# Fitting a nanobody to an aromatic surface on a DUF1653 protein

The site on this DUF1653 domain-containing protein poses a mixed chemical problem. Its loops and strands present aromatic rings among charged side chains and exposed backbone, so a binder has to cover nonpolar surface while leaving polar groups with partners. Every structure and outcome here is computed, with no measured affinity behind it.

Target sequence: MSPTKFKPGDKVRCVGSRGYLFTTGKVYVVEKYIPETHHEHFTWPDYVSVVDDAGRRVECHASRFVRA

Starting nanobody: QWQLVESGGGLVQAGGSLRLSCTASGFTSDISAMGWYRQTAGNEREWVAFIDFFGRTTYADSVKGRFTISRDNAKNTVYLQMNSLKPEDTAVYYCAAYAFVRGRPNPYWGQGTPVTVSS

In the starting model, binder Asp30 in CDR1 forms a salt bridge with target Arg64. CDR2 lies against target His41, Phe42, Pro45 and His61, while binder Tyr98, Phe100 and Pro105 in CDR3 gather around target Trp44. Each candidate is compared with the parent sequence, the best design up to that point. Residues belong to the binder unless marked as the target's.

## Thr28 to Asp, Asp30 to Leu, Tyr98 to Asn

This candidate is expected to reduce affinity sharply and cannot be placed reliably. In the parent, Asp30 pairs with target Arg64 and hydrogen-bonds to the backbone of target His61, neither of which a leucine side chain can do. Asparagine also removes the ring that meets target His39, Phe42 and Trp44. Either loss could matter.

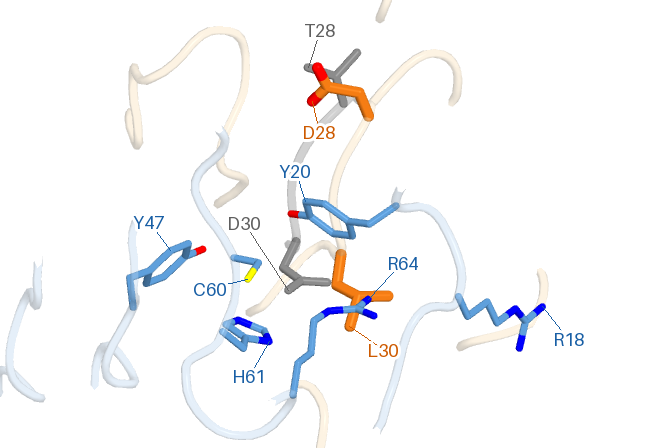
Asp30 to Leu and Thr28 to Asp, overlaid on the parent pose near target Tyr20 and Arg64, with old side chains gray, new ones orange and target residues blue. These views use one predicted model apiece and draw its polar contacts as dashes; the discussion ignores those that don't recur across predictions.

## Ser32 to Arg, Phe50 to Thr

The pair is predicted to impair binding, and its pose is uncertain. Ser32 hydrogen-bonds to target Tyr47 and His61 in a space that may be too small for arginine. Threonine, meanwhile, gives up the ring that rests on target Phe42.

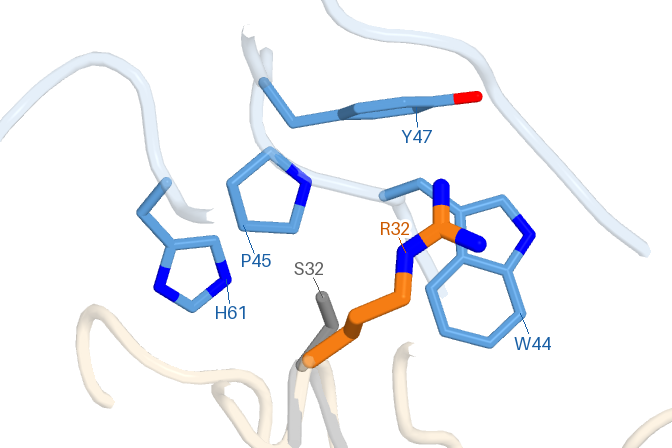
Ser32 to Arg beside target Trp44, Pro45, Tyr47 and His61.

## Phe54 to Tyr, Phe100 to Tyr, Pro105 to Gly

The modelled interface improves, and all three edits enter the parent sequence. Tyr54 retains the packing on target Pro45. Tyr100 stays against target Ile34, Tyr47 and Glu59, gaining a backbone hydrogen bond to target Tyr47 but losing target Trp44 in this model. Gly105 only grazes that tryptophan, where proline packed against it. Glycine may let CDR3 settle differently, though no edit can be credited alone.

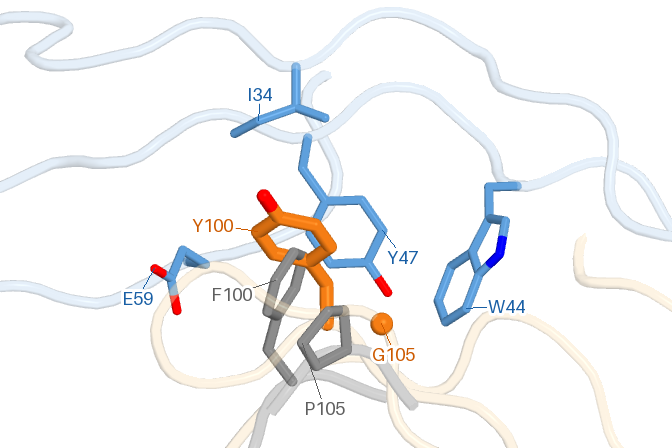
Phe100 to Tyr and Pro105 to Gly near target Ile34, Trp44, Tyr47 and Glu59.

## Ser32 to Tyr, Ala33 to Glu, Arg102 to Ala

These edits are predicted to destabilize the complex severely, leaving no dependable pose. Small Ser32 and Ala33 sit against target Phe42, Trp44 and Pro45, so tyrosine may crowd the site while glutamate brings charge to a nonpolar ring. Arg102 bonds to target Glu59 through backbone, which alanine could in principle preserve.

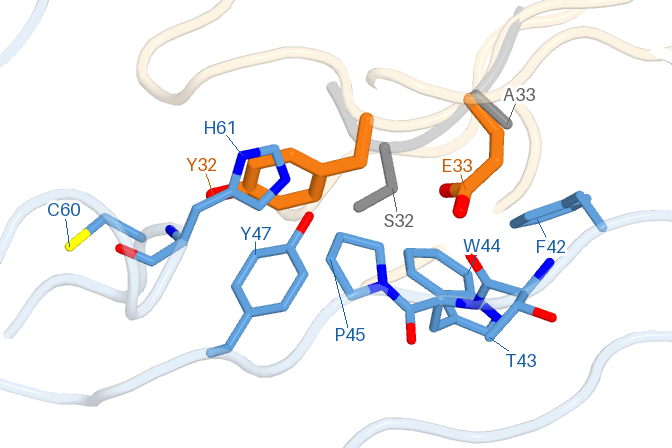
Ser32 to Tyr and Ala33 to Glu, overlaid on the parent pose near target Phe42, Trp44 and Tyr47.

## Thr28 to Ile, Ser32 to Ala, Arg56 to Ser

This set is expected to enhance affinity and becomes the parent sequence. Ala32 gives up serine's hydrogen bonds to target Tyr47 and His61, but packs on target Trp44, Pro45 and Tyr47, with a backbone bond to the last. New hydrogen bonds link Ile31 to target His61, Asp52 to target Thr43, and Tyr54 to target Glu36. A methyl group may suit this aromatic recess better. Ile28 and Ser56 make no persistent contact, although indirect contributions remain possible.

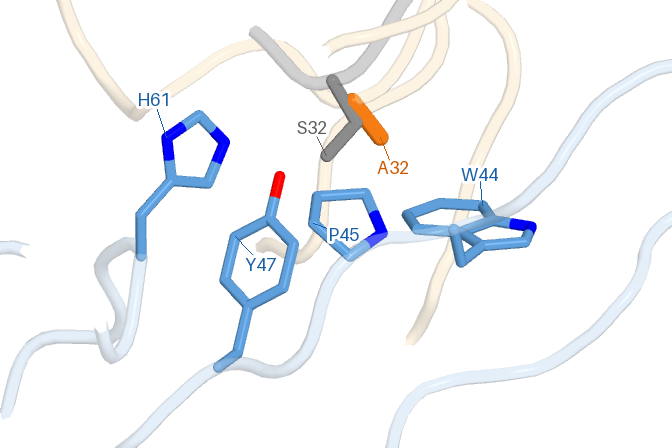
Ser32 to Ala among target Trp44, Pro45, Tyr47 and His61.

## Ser29 to Asp, Ala99 to Val

Here the modelled interface deteriorates. Both positions only brush the target before and after, so the contacts explain little. Repulsion between Asp29 and target Glu59 is one possibility.

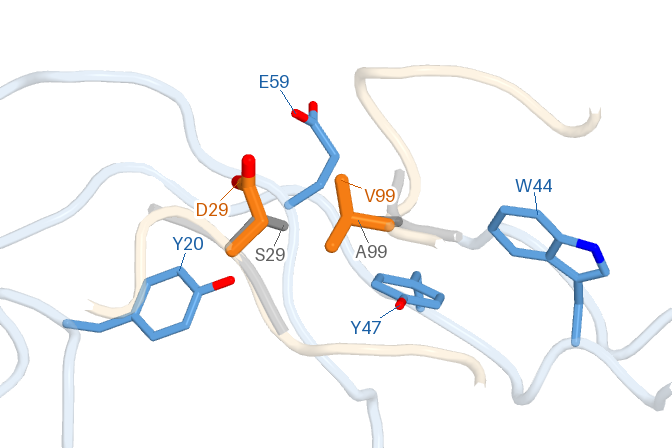
Ser29 to Asp and Ala99 to Val near target Tyr20, Trp44, Tyr47 and Glu59.

## Asp30 to Ile, Thr58 to Tyr

A large reduction in affinity is expected, and no trustworthy pose emerges. Isoleucine, like leucine earlier, removes the carboxylate that serves target Arg64 and His61. Tyrosine may also be too long to reproduce the hydrogen bond from Thr58 to the backbone of target His41.

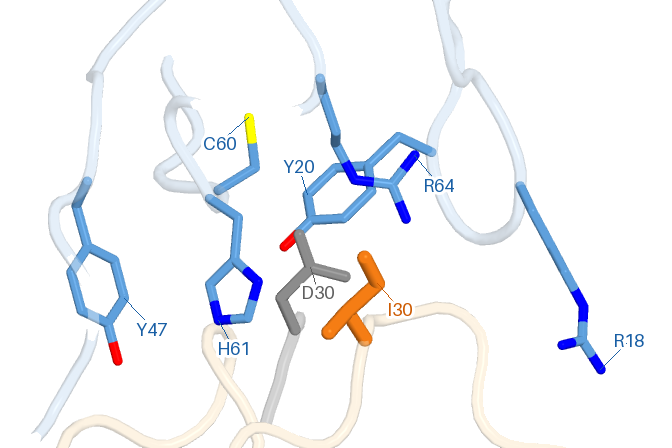
Asp30 to Ile near target Tyr20, His61 and Arg64.

## Ala33 to Trp, Asp52 to Glu, Tyr100 to Arg

The combination is predicted to impair binding greatly, with its placement unresolved. Tryptophan probably needs more room than Ala33 has against target Phe42. Arginine replaces a ring that, in the current parent, lies on target Ile34, Trp44, Tyr47 and Glu59. Any attraction to that glutamate fails to rescue the candidate.

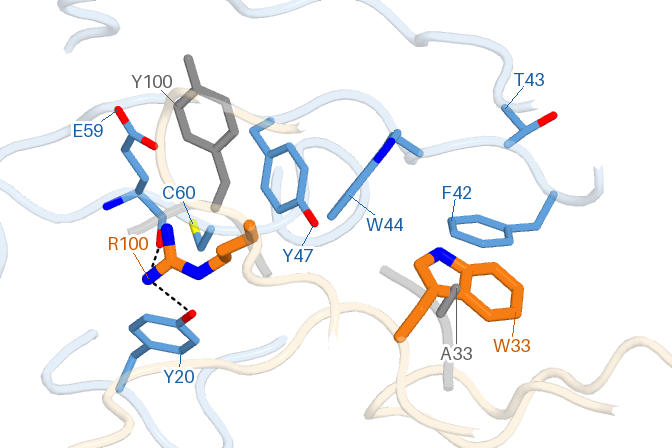
Tyr100 to Arg and Ala33 to Trp near target Phe42, Trp44, Tyr47 and Glu59.

## Phe53 to Leu, Tyr98 to Pro, Tyr100 to Trp

Strong destabilization of the complex is predicted, and the new contacts cannot be assigned. All three edits alter rings that pack on the target. Proline is a plausible culprit, since it removes the aromatic cover of target Phe42 and Trp44 and constrains the backbone at the base of CDR3.

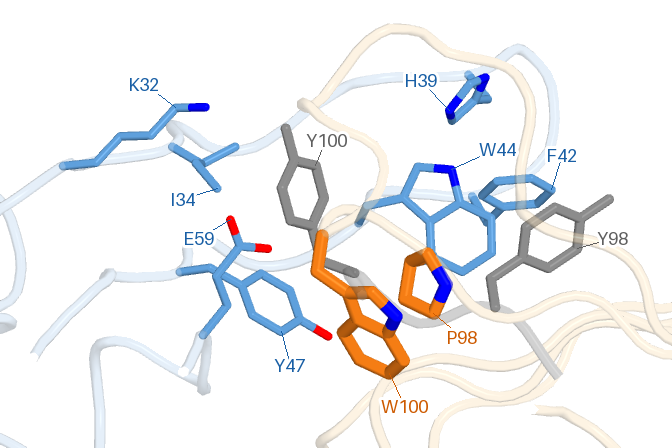
Tyr100 to Trp and Tyr98 to Pro near target Ile34, Phe42, Trp44 and Tyr47.

## Tyr100 to Lys, Val101 to Phe

The modelled interface deteriorates markedly. Lys100 scarcely reaches target Trp44, and Phe101 takes over the packing on target Ile34, Trp44 and Tyr47. Arg102 gains a salt bridge to target Glu59 but approaches the like charge of target Lys32. Asp30 loses its backbone bonds to target Tyr20 and Tyr47, suggesting that moving the ring along CDR3 disturbs CDR1 too.

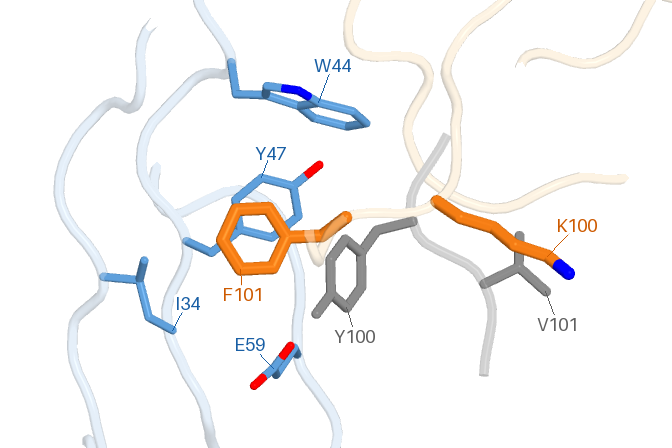
Tyr100 to Lys and Val101 to Phe near target Ile34, Trp44, Tyr47 and Glu59, with the parent overlaid on the candidate's pose.

## Phe53 to Leu, Tyr54 to His

Together these are expected to reduce affinity. Leu53 keeps the contacts with target Pro45 and His61, whereas His54 loses tyrosine's hold on target Glu36, Thr43 and Pro45. The bond from Asp52 to target Thr43 and the packing of Ala32 on target Tyr47 also disappear. The pattern points toward position 54 without isolating it.

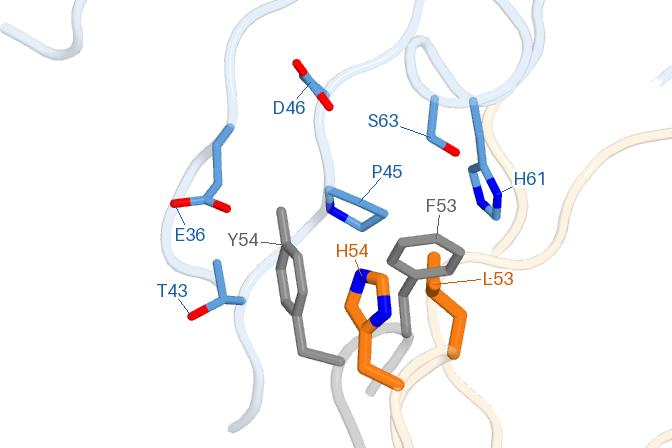
Phe53 to Leu and Tyr54 to His near target Glu36, Thr43, Pro45 and His61.

## Asp52 to Glu, Tyr54 to Phe, Tyr98 to Leu

Binding is predicted to be heavily impaired. Glu52 still bonds to the backbone of target Thr43, but Phe54 lacks the hydroxyl for target Glu36 and retains only target Pro45, which Phe53 now leaves. Leu98 covers target Phe42 and Trp44 but misses target His39. Several modest losses may be adding up.

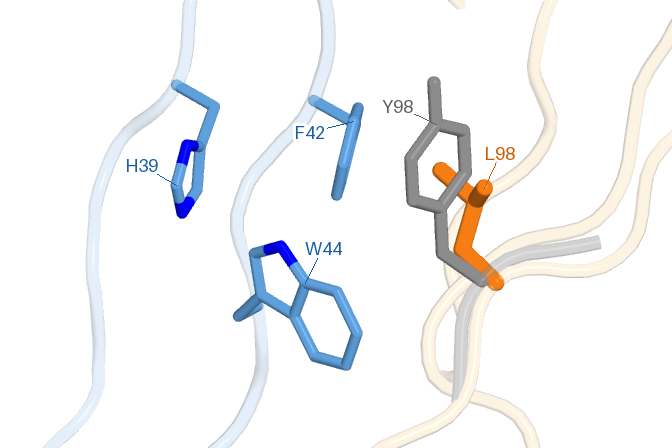
Tyr98 to Leu beside target His39, Phe42 and Trp44.

## Tyr98 to Phe, Arg102 to Gly, Pro107 to Val

Predicted affinity is essentially unchanged, and the parent sequence stays. Phe98 holds target Phe42 and Trp44 while losing target His39, Gly102 preserves the backbone bond to target Glu59, and position 107 still lacks steady contact. The Tyr98 hydroxyl and Arg102 side chain look dispensable, though new contacts from Phe50 to target His41 and Tyr100 to target Lys32 may compensate.

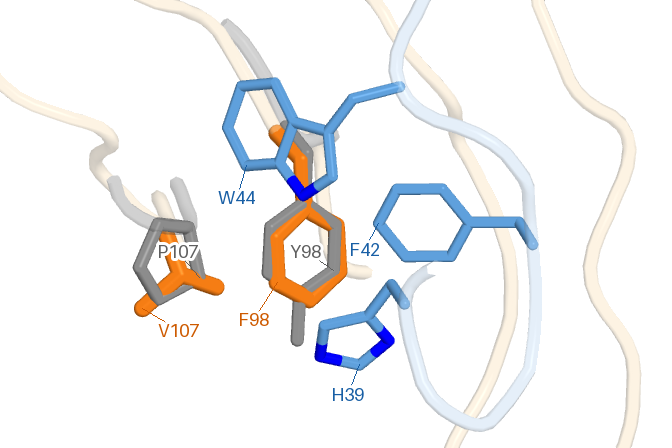
Tyr98 to Phe and Pro107 to Val with target His39, Phe42 and Trp44.

## Ile31 to Arg, Tyr100 to His, Gly105 to Gln

This candidate is predicted to destabilize the complex substantially. His100 keeps tyrosine's packing partners and hydrogen-bonds to target Glu59, while Gln105 settles on target Trp44. However, Arg31 loses the backbone bond to target His61, and Asp30 those to target Tyr20 and Tyr47. With Ser29 now engaging target Gly19 and Tyr20, CDR1 appears to have shifted at a cost the new contacts do not repay.

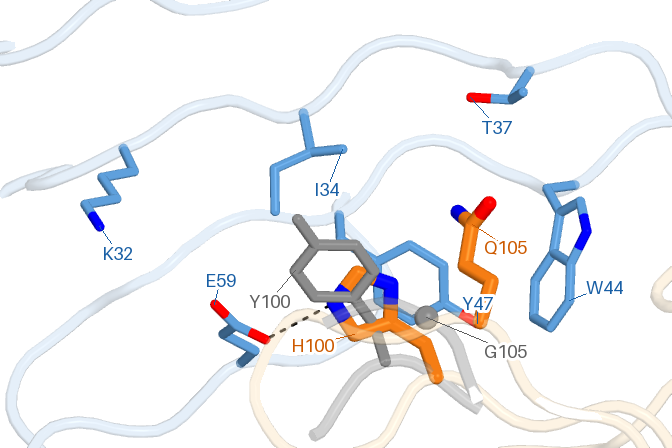
Tyr100 to His and Gly105 to Gln near target Ile34, Trp44, Tyr47 and Glu59.

## Ser29 to Phe, Asp30 to Ile, Tyr100 to Trp

Affinity is expected to fall steeply, and the binding geometry is uncertain. Once more a hydrocarbon replaces the partner of target Arg64. Larger side chains at 29 and 100 could add strain, so the lost charge need not be the whole explanation.

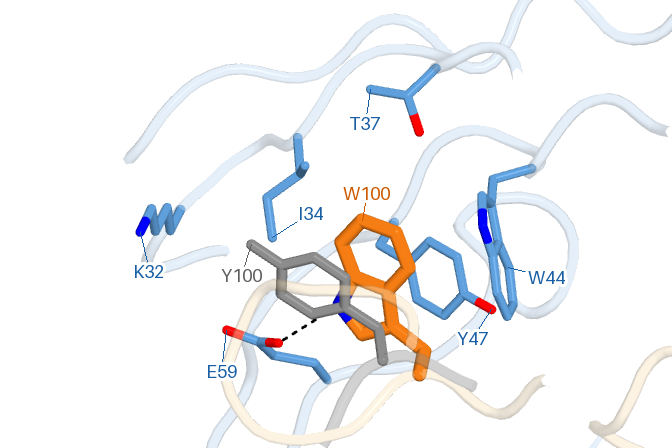
Tyr100 to Trp near target Ile34, Trp44, Tyr47 and Glu59.

## Ser29 to Val, Ala32 to Tyr, Tyr54 to Met

These edits are predicted to impair binding severely, with no convincing pose. As with arginine and tyrosine earlier, bulk at 32 probably overfills the space beside target Trp44, Pro45 and Tyr47. Methionine also removes the hydroxyl that Tyr54 offers target Glu36.

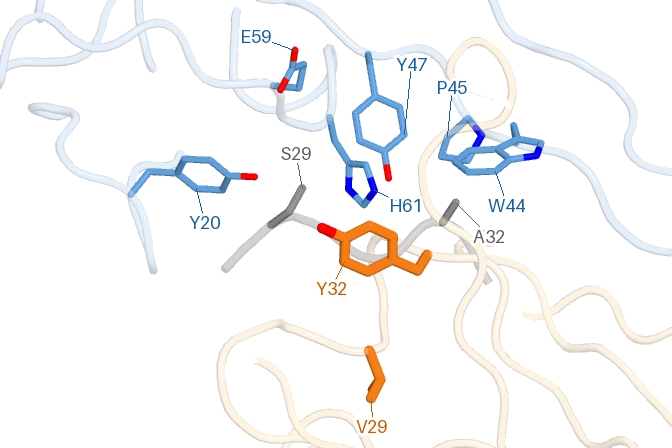
Ala32 to Tyr and Ser29 to Val, overlaid on the parent pose near target Tyr20, Trp44, Pro45 and Tyr47.

## Ile31 to Leu, Gly105 to Val

The modelled interface deteriorates greatly. Leu31 keeps the backbone bond to target His61, and Val105 adds packing on target Trp44, so the contacts do not account for the result. Altered branching at 31 or lost flexibility at 105 might strain the loops.

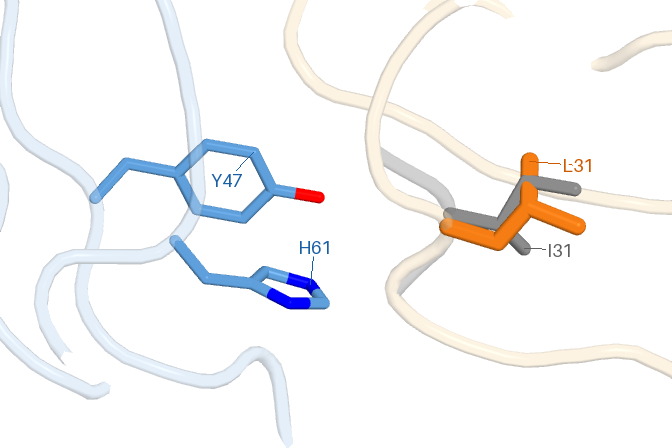
Ile31 to Leu beside target Tyr47 and His61.

## Tyr98 to Ile, Tyr100 to Trp

The prediction is a less stable complex. Trp100 meets the same target residues as tyrosine, so its larger ring finds no new partner. Ile98 keeps target Phe42 and Trp44 but loses target His39. Phe98 loses that contact too without evident cost, suggesting that the trouble is ring loss at 98, bulk at 100, or both.

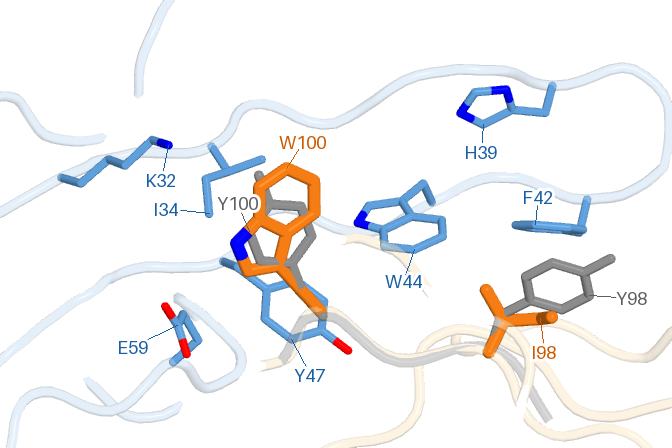
Tyr100 to Trp and Tyr98 to Ile near target Ile34, His39, Phe42 and Trp44.

## Ser29 to Gly, Phe53 to Ile

This pair is predicted to improve binding, and both edits are kept. Ile53 packs on target Pro45 and His61 as phenylalanine does, and Gly29 only skims target Tyr20. Ala32 stops packing on target Tyr47 and Asp52 loses its bond to target Thr43, so the contacts leave the gain unexplained. A more pliable CDR1 or a neater fit at 53 could contribute.

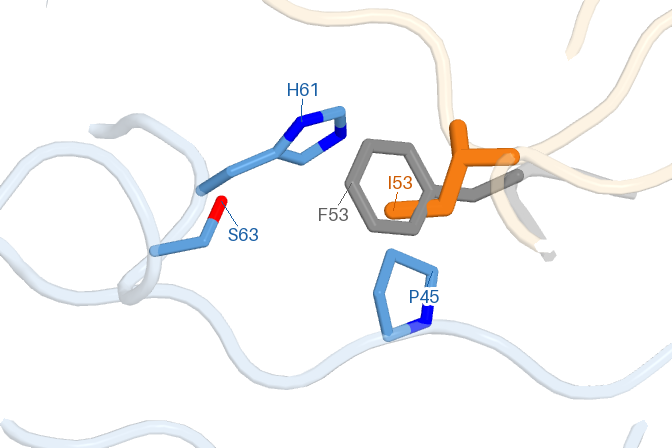
Phe53 to Ile beside target Pro45, His61 and Ser63.

## The resulting design

The best design carries Ile28, Gly29, Ala32, Ile53, Tyr54, Ser56, Tyr100 and Gly105. Its interface is modelled with confidence, and it is predicted to bind far better than the starting nanobody.

Final sequence: QWQLVESGGGLVQAGGSLRLSCTASGFIGDIAAMGWYRQTAGNEREWVAFIDIYGSTTYADSVKGRFTISRDNAKNTVYLQMNSLKPEDTAVYYCAAYAYVRGRGNPYWGQGTPVTVSS

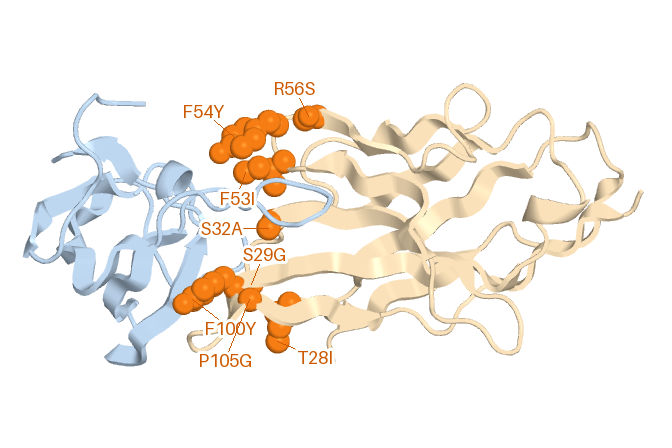
The whole final complex, with the target pale blue, the binder pale orange and side chains that differ from the start as orange spheres.

## What this target wants from a binder

In CDR1, the predictions favor aspartate at 30 facing target Arg64, isoleucine at 31, and alanines at 32 and 33, with backbone bonds to target Tyr20, Tyr47 and His61 intact. In CDR2, they favor nonpolar side chains at 50 and 53, tyrosine at 54 over target Pro45, and threonine at 58 beside target His41. The Tyr54 bond to target Glu36 is absent from the final model, so it may be optional. In CDR3, they favor tyrosine or phenylalanine at 98 against target Phe42 and Trp44, tyrosine at 100 against target Ile34 and Tyr47, and glycine at 105.

Because every candidate combines edits, these preferences are inferences. The predictions disfavor hydrocarbons at 30, bulk at 32 or 33, nonaromatic residues at 98, and positive charge or tryptophan at 100. They also weigh against extra CDR3 contacts that come at the expense of the CDR1 backbone bonds.